The target was an XRE family transcriptional regulator from Deinococcus.

Target sequence: MSVAIRLTLKEFLEAHHLRVSQVETTAREKLGLPLGKNTLYRMMSKDRIEKIDLVAVNSVLESLSELVGRDVQLGEILEFRRGERQ

Starting minibinder sequence: QNVTITAIPSPELEHVYDAVTVRVDGRELIERRLPGAIIMTIHVRVSRKAVDAVKRAFRETFPDGVDVDIHVDFDEDSGDYDVYVQIAPKEN

The two are predicted to dock like this:
């Protein structure tokens, strides 16, 4: 049974031409939110999720929304797959 | 440590790459560009002995017009190091 939930932050950033540094800078310097490169790169990993920091998820979503100029929903950086066999 | 990085450039966009292959310790990772993307993020897990060689190889592979952001994180469960690399054309 494969992981049912994974983050798709990597794909989101690449599709929107966003660098990790832009997200970090937006969070920390423009929005005053806690977020660092360690956290961002771990959230971009394709490895299975054992736990998730909701403060970090909020910081990411707020920063992405600022960068793309619209409300970015959690479902755009999170994938839920049920019943996968691989 | 024997590290090989092969970067296949885009035929259409300067400083954009279609694929990056990383070979280290007899293992191979291929990362491919998403359609339409100009940024690529690569993640390899390597032994402590290979970290510096991998970082150096990434810095030496790409020309000055490419931003190479490298971040290293220790993975306690495996005892190995996660090396994250983001490559993108320089702005300006």
């Amino acid at each position: 049974m494969s992981v049912a939930i994974r983050l798709t932050l990597k794909e989101f950033l690449e599709a929107h031409h966003l660098r990790v540094s832009q997200v970090e800078t937006t969070a920390r310097e423009k929005l005053g939110l806690p977020l660092g490169k360690n956290t961002l790169y771990r959230m971009m990993s394709k490895d299975r999720i054992e736990k998730i920091d909701l403060v970090a998820v909020n910081s990411v979503l707020e920063s992405l929304s600022e960068l793309v100029g619209r409300d970015v929903q959690l479902g755009e950086i999170l994938e839920f797959r049920r019943g996968e066999r691989q | 440590q024997n590290v090989t990085i092969t970067a296949i450039p885009s035929p259409e966009l300067e400083h954009v790459y279609d694929a990056v292959t990383v070979r280290v310790d007899g293992r191979e990772l291929i990362e491919r560009r998403l359609p339409g993307a100009i940024i690529m993020t690569i993640h390899v897990r390597v032994s402590r002995k290979a970290v510096d060689a991998v970082k150096r190889a990434f810095r030496e592979t790409f020309p000055d017009g490419v931003d190479v952001d490298i971040h290293v994180d220790f993975d306690e469960d495996s005892g190995d190091y996660d090396v994250y690399v983001q490559i993108a054309p320089k702005e300006n």

All structures and binding effects here came from prediction, so they are presumably reasonable guesses, not measurements.

The design containing Ile38 to Val was predicted to bind about as tightly as its parent, meaning the best design so far, here the starting sequence. Ile38, in a binder loop, rested against target His17, and the shorter valine only grazed it. That hydrophobic contact apparently contributed little.

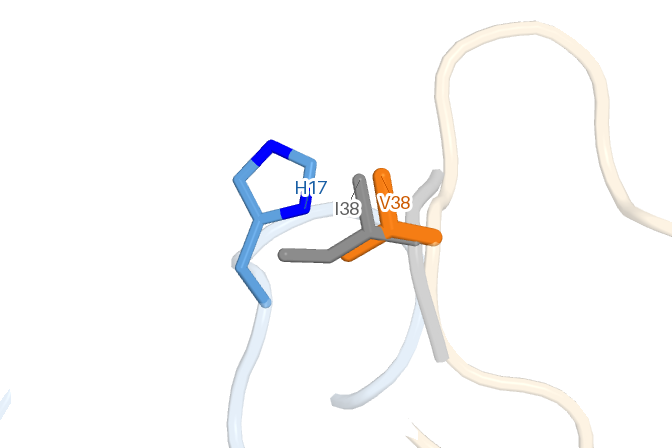
Ile38 to Val beside target His17, with the old side chain gray, the new one orange and target residues blue. Each close-up shows one of several predicted models, with close polar atoms joined by dashes; only those that persist from model to model count as bonds in the text.

Lys90 to Tyr produced looser predicted binding than the parent. Both side chains made only marginal contact with target Arg19 from a binder loop. Elsewhere, binder Glu31 lost its salt bridge to target Lys10, binder Arg32 gained one to target Glu14, and binder Leu34 left target Glu11. The contacts at the edited position did not explain the decline.

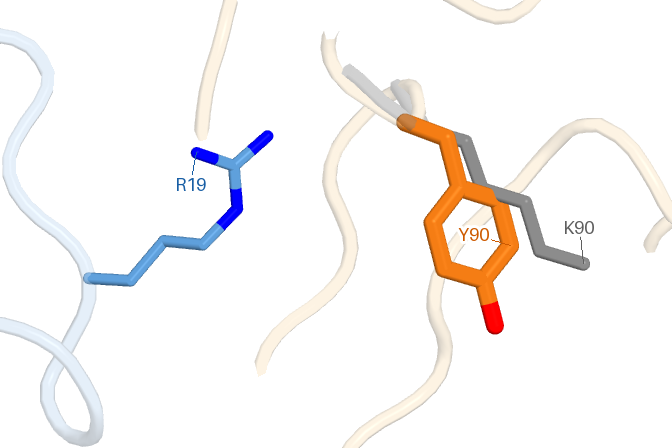
Lys90 to Tyr, shown with target Arg19.

Relative to the parent, Ile38 to His did not appreciably alter the modelled association. Histidine lay against target His17 much as isoleucine had. This loop position seemed to tolerate a polar ring without gaining from it, and Ile38 stayed.

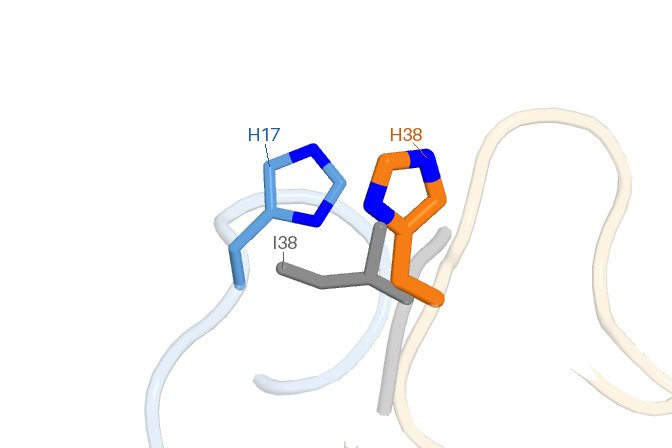
Ile38 to His, shown with target His17.

With Thr41 to Tyr, expected affinity increased. Thr41, on the binder's fourth strand, had touched target Lys10, Tyr41 and Met44 and hydrogen-bonded to target Glu14. Tyrosine kept that packing and the backbone hydrogen bond to Glu14, while giving up the other bond to that residue. It also reached target Leu13 and Val20 and hydrogen-bonded to the backbone of target Leu18 and Val20.

The ring probably filled hydrophobic space that threonine was too short to occupy, while the hydroxyl found polar partners at the far end. Nearby contacts shifted too, with binder Tyr84 reaching target Ser45 and binder Glu91 reaching target Arg19. This design became the parent.

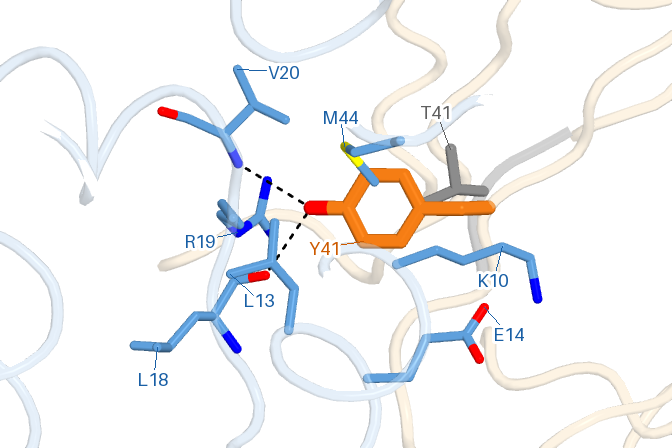
Thr41 to Tyr among target Lys10, Leu13, Glu14, Leu18, Arg19, Val20 and Met44.

The design with Ile39 to Asp was predicted to bind far more weakly than the parent. Ile39, in a binder loop, had lain across the target loop formed by His17, Leu18 and Arg19. With aspartate, no reliable bound arrangement emerged. A carboxylate might seem suited to a neighboring arginine, but the hydrophobic cover that isoleucine provided probably mattered more.

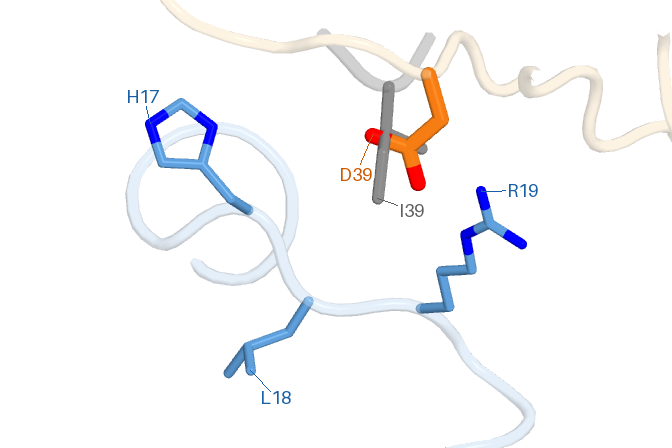
Ile39 to Asp, shown with target His17, Leu18 and Arg19.

The sequence containing Leu34 to Val bound with essentially unchanged predicted tightness and was not kept. Leu34, in a binder loop, touched Glu14 and Ala15 on a target helix, whereas valine reached only Glu14. Binder Ala37 also lost contact with Glu14, and Arg32 again replaced Glu31 as the binder's salt-bridge partner for this helix. That exchange evidently could occur without a net penalty.

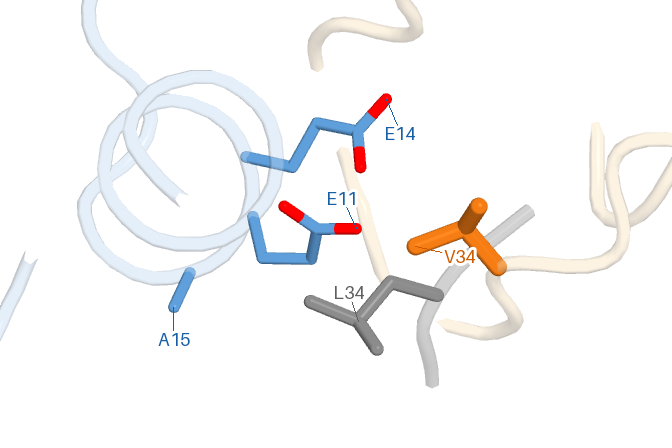
Leu34 to Val, shown with target Glu11, Glu14 and Ala15.

Ile39 to Glu produced much looser computed binding than the parent. The packing of isoleucine against target His17, Leu18 and Arg19 gave way to a complex that could not be modelled with confidence. Glutamate's extra methylene did not rescue what aspartate had lost, which suggested that the trouble lay in placing an acid at a nonpolar contact, whatever its reach.

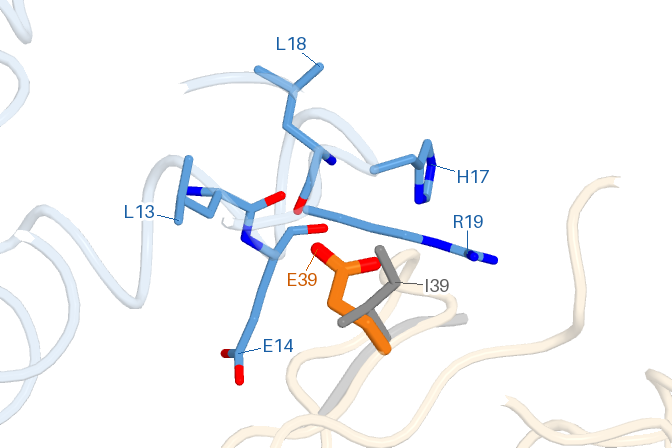
Ile39 to Glu, shown with target Leu13, Glu14, His17, Leu18 and Arg19.

Relative to the parent, Leu34 to Phe weakened the predicted association. Phenylalanine stayed against target Glu14 but lost target Ala15. Valine had lost the same contact without harm, so that loss alone was no explanation. The larger, rigid ring may have fitted the helix surface less well than an aliphatic side chain.

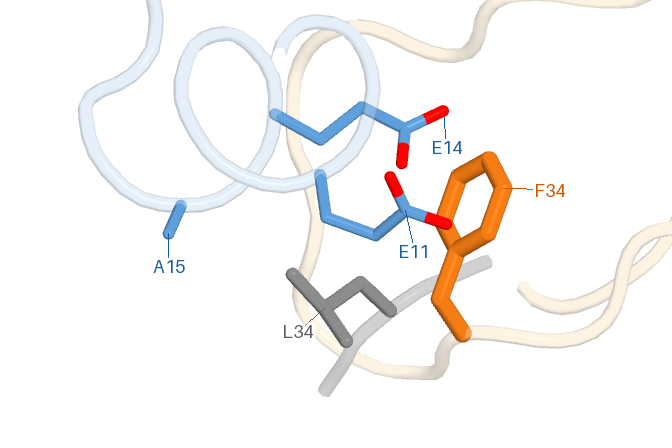
Leu34 to Phe, shown with target Glu11, Glu14 and Ala15.

With Asp73 to Arg, expected affinity fell sharply. Asp73, on the binder's fifth strand, only brushed target Arg42 in the parent, although the pair had formed a salt bridge in the starting design. The arginine variant had no dependable bound pose. Repulsion from Arg42 was the likely cause, since charges act over a distance even where direct contact is slight.

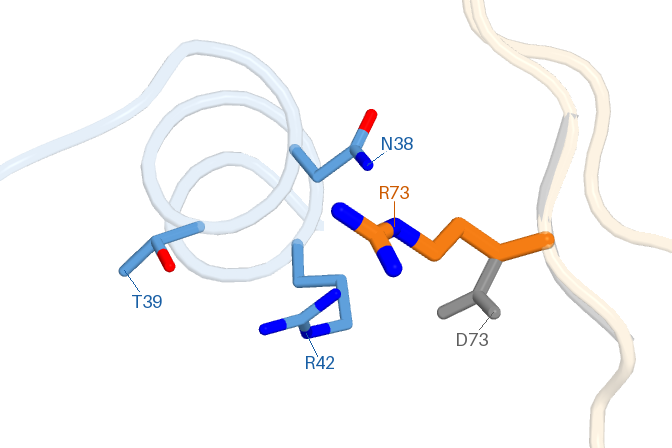
Asp73 to Arg, overlaid on the parent's pose, with target Asn38, Thr39 and Arg42.

The design with binder Tyr41 to Trp was predicted to bind far more weakly than the parent. Tyrosine had fitted among target Lys10, Leu13, Glu14, Val20, Tyr41 and Met44, while tryptophan yielded no convincing complex. The indole was probably too wide for the space, and it lacked a hydroxyl to engage the backbone of target Leu18 and Val20.

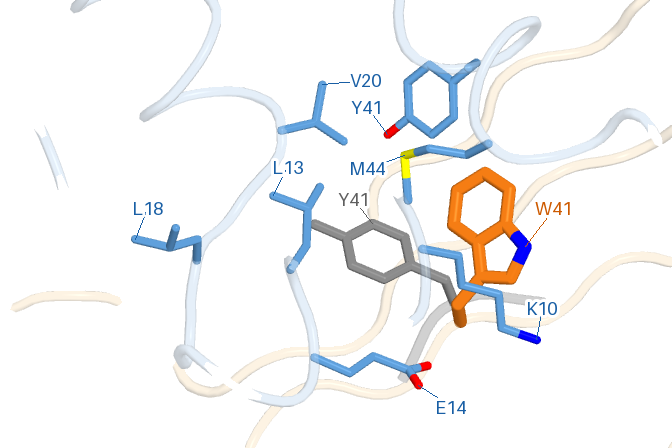
Binder Tyr41 to Trp among target Lys10, Leu13, Glu14, Leu18, Val20, Tyr41 and Met44.

The sequence containing Glu91 to Tyr bound about as tightly as the parent in the prediction. Glu91, in the binder's terminal loop, had lain against target Arg19 and formed a salt bridge with it, whereas tyrosine made no lasting contact. The exchange of binder Glu31 for Arg32 recurred, and binder Leu34 left target Ala15. The bridge to Arg19 appeared dispensable, perhaps because chain ends tend to be mobile and solvated. The parent was retained.

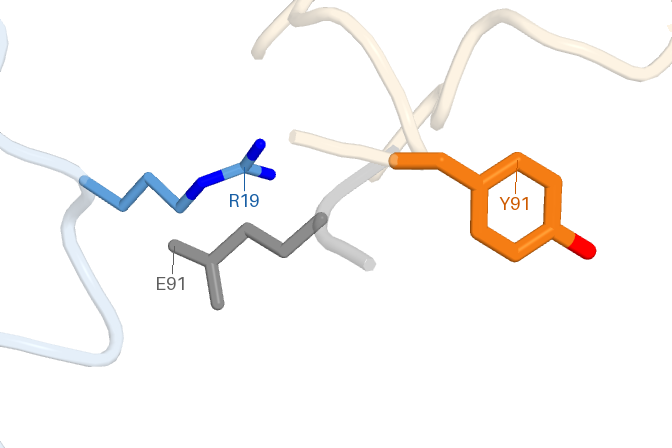
Glu91 to Tyr, shown with target Arg19.

His71 to Val produced tighter modelled binding than the parent. His71, on the binder's fifth strand, had hydrogen-bonded to target Asn38 and touched both it and target Tyr41. Valine gave up Asn38 and settled against target Lys37 and Tyr41. A compact nonpolar group may have suited the lysine's aliphatic stem and the tyrosine ring well enough to outweigh the hydrogen bond, and valine also favors strand conformations. The edit was carried forward.

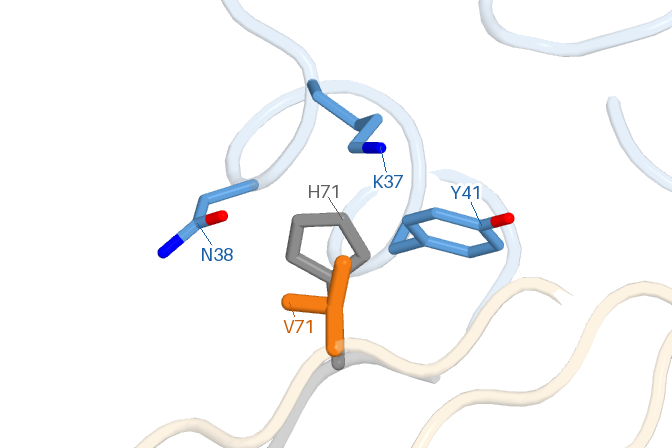
His71 to Val, shown with target Lys37, Asn38 and Tyr41.

Relative to this new parent, Ile38 to Asp strengthened the predicted association. Isoleucine by then only skimmed target His17, whereas aspartate hydrogen-bonded to it. Farther away, binder His43 gained a hydrogen bond to the backbone of target Lys46, and binder Asp69 and Asp73 came to rest against target Tyr41 and Arg42, respectively.

Valine and histidine had changed little here on an earlier parent, so the benefit plausibly came from giving His17 a strong hydrogen-bond acceptor, though the distant changes may have helped. This design became the parent.

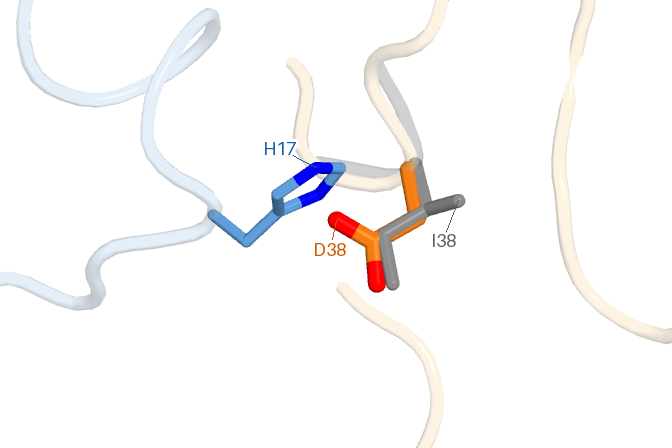
Ile38 to Asp, shown with target His17.

With Tyr84 to Arg, expected affinity dropped steeply. Tyr84, on the binder's sixth strand, had covered target Tyr41, Arg42 and Ser45. Arginine still touched the first two and hydrogen-bonded to Ser45, but it replaced a flat ring with a positive charge beside Arg42. Binder Asp73 lost its packing against Arg42, and binder His43 lost its contacts with target Ser45 and Lys46. The new hydrogen bond probably could not offset the repulsion and the disturbed neighbors.

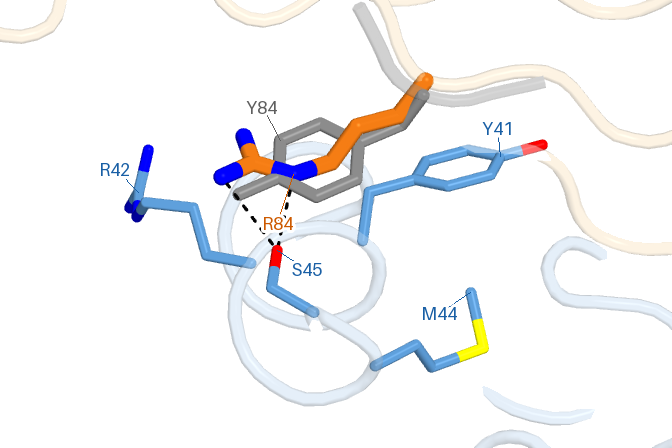
Tyr84 to Arg, shown with target Tyr41, Arg42, Met44 and Ser45.

The design with Pro89 to Val was predicted to bind about as strongly as the parent. Both residues, at the end of the binder's sixth strand, made a backbone hydrogen bond to target Arg19. A main-chain contact can survive a change of side chain, which likely explained the indifference. Pro89 stayed.

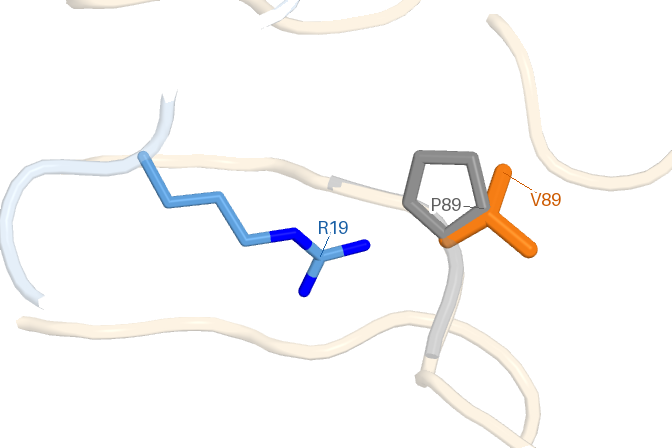
Pro89 to Val, shown with target Arg19.

The sequence containing Asp69 to Ala bound far more loosely than the parent in the prediction. Asp69, on the binder's fifth strand, had formed a salt bridge with target Lys37 and a hydrogen bond with target Tyr41, while nestling against both. Alanine could form neither bond, and the binder no longer had a well-defined placement. The carboxylate probably anchored this strand to the target helix.

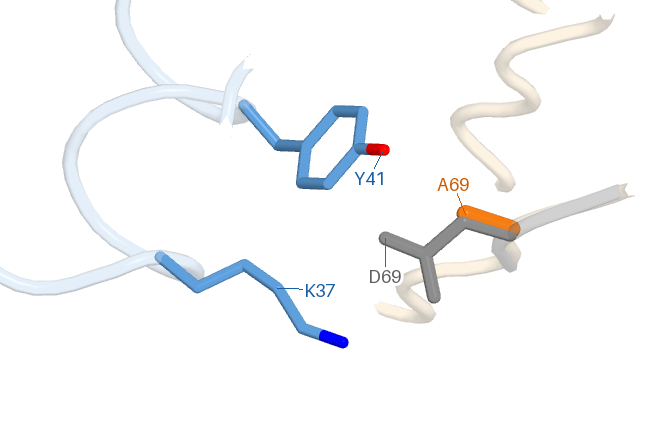
Asp69 to Ala, overlaid on the parent's pose, with target Lys37 and Tyr41.

Binder Tyr41 to Lys produced much looser computed binding than the parent. Tyrosine's broad packing and its bonds to the backbone of target Leu18 and Val20 gave way to no credible pose. Lysine had the length, but would have put a charge among target Leu13, Val20 and Met44, close to target Lys10. Together with the threonine and tryptophan results, this suggested a site that wanted a neutral residue of limited width.

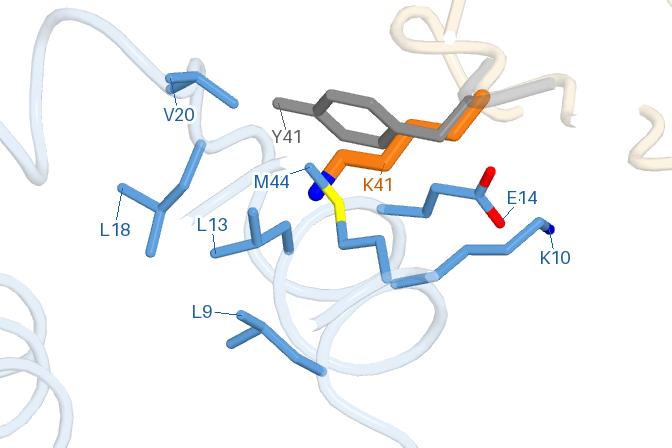
Binder Tyr41 to Lys, overlaid on the parent's pose, with target Leu9, Lys10, Leu13, Glu14, Leu18, Val20 and Met44.

The best design overall combined Thr41 to Tyr, His71 to Val and Ile38 to Asp. It was predicted to bind far better than the starting design, with a confidently modelled interface.

Final sequence: QNVTITAIPSPELEHVYDAVTVRVDGRELIERRLPGADIMYIHVRVSRKAVDAVKRAFRETFPDGVDVDIVVDFDEDSGDYDVYVQIAPKEN

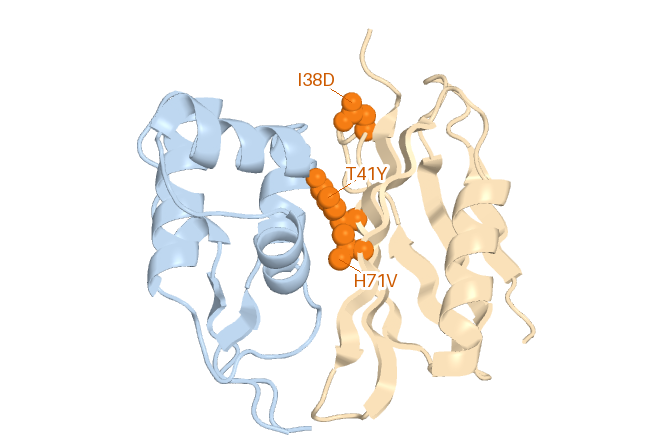
The whole final complex, with the target pale blue, the binder pale orange and side chains that differ from the start as orange spheres.

The predictions favored an interface centered on a tyrosine at binder position 41, with its ring against target Leu13, Val20 and Met44 and its hydroxyl within reach of the target backbone. Beside it, they favored hydrophobic Ile39 over the target's His17 to Arg19 loop, and an aspartate at binder position 38 to accept a hydrogen bond from His17. Along the target helix bearing Lys37, Tyr41 and Arg42, they favored binder acids at 69 and 73, a small nonpolar residue at 71 and aromatic Tyr84.

Within the binder, the predictions argued against tryptophan or lysine at 41, acids at 39, removal of the carboxylate at 69, and arginine at 73 or 84, facing target Arg42. Phenylalanine at 34 and tyrosine at 90 carried smaller penalties, while positions 89 and 91 tolerated the substitutions tried. Binder Asp67 paired with target Arg19, and binder Gln86 hydrogen-bonded to the backbone of target Val20, but neither was edited, so their importance remained untested.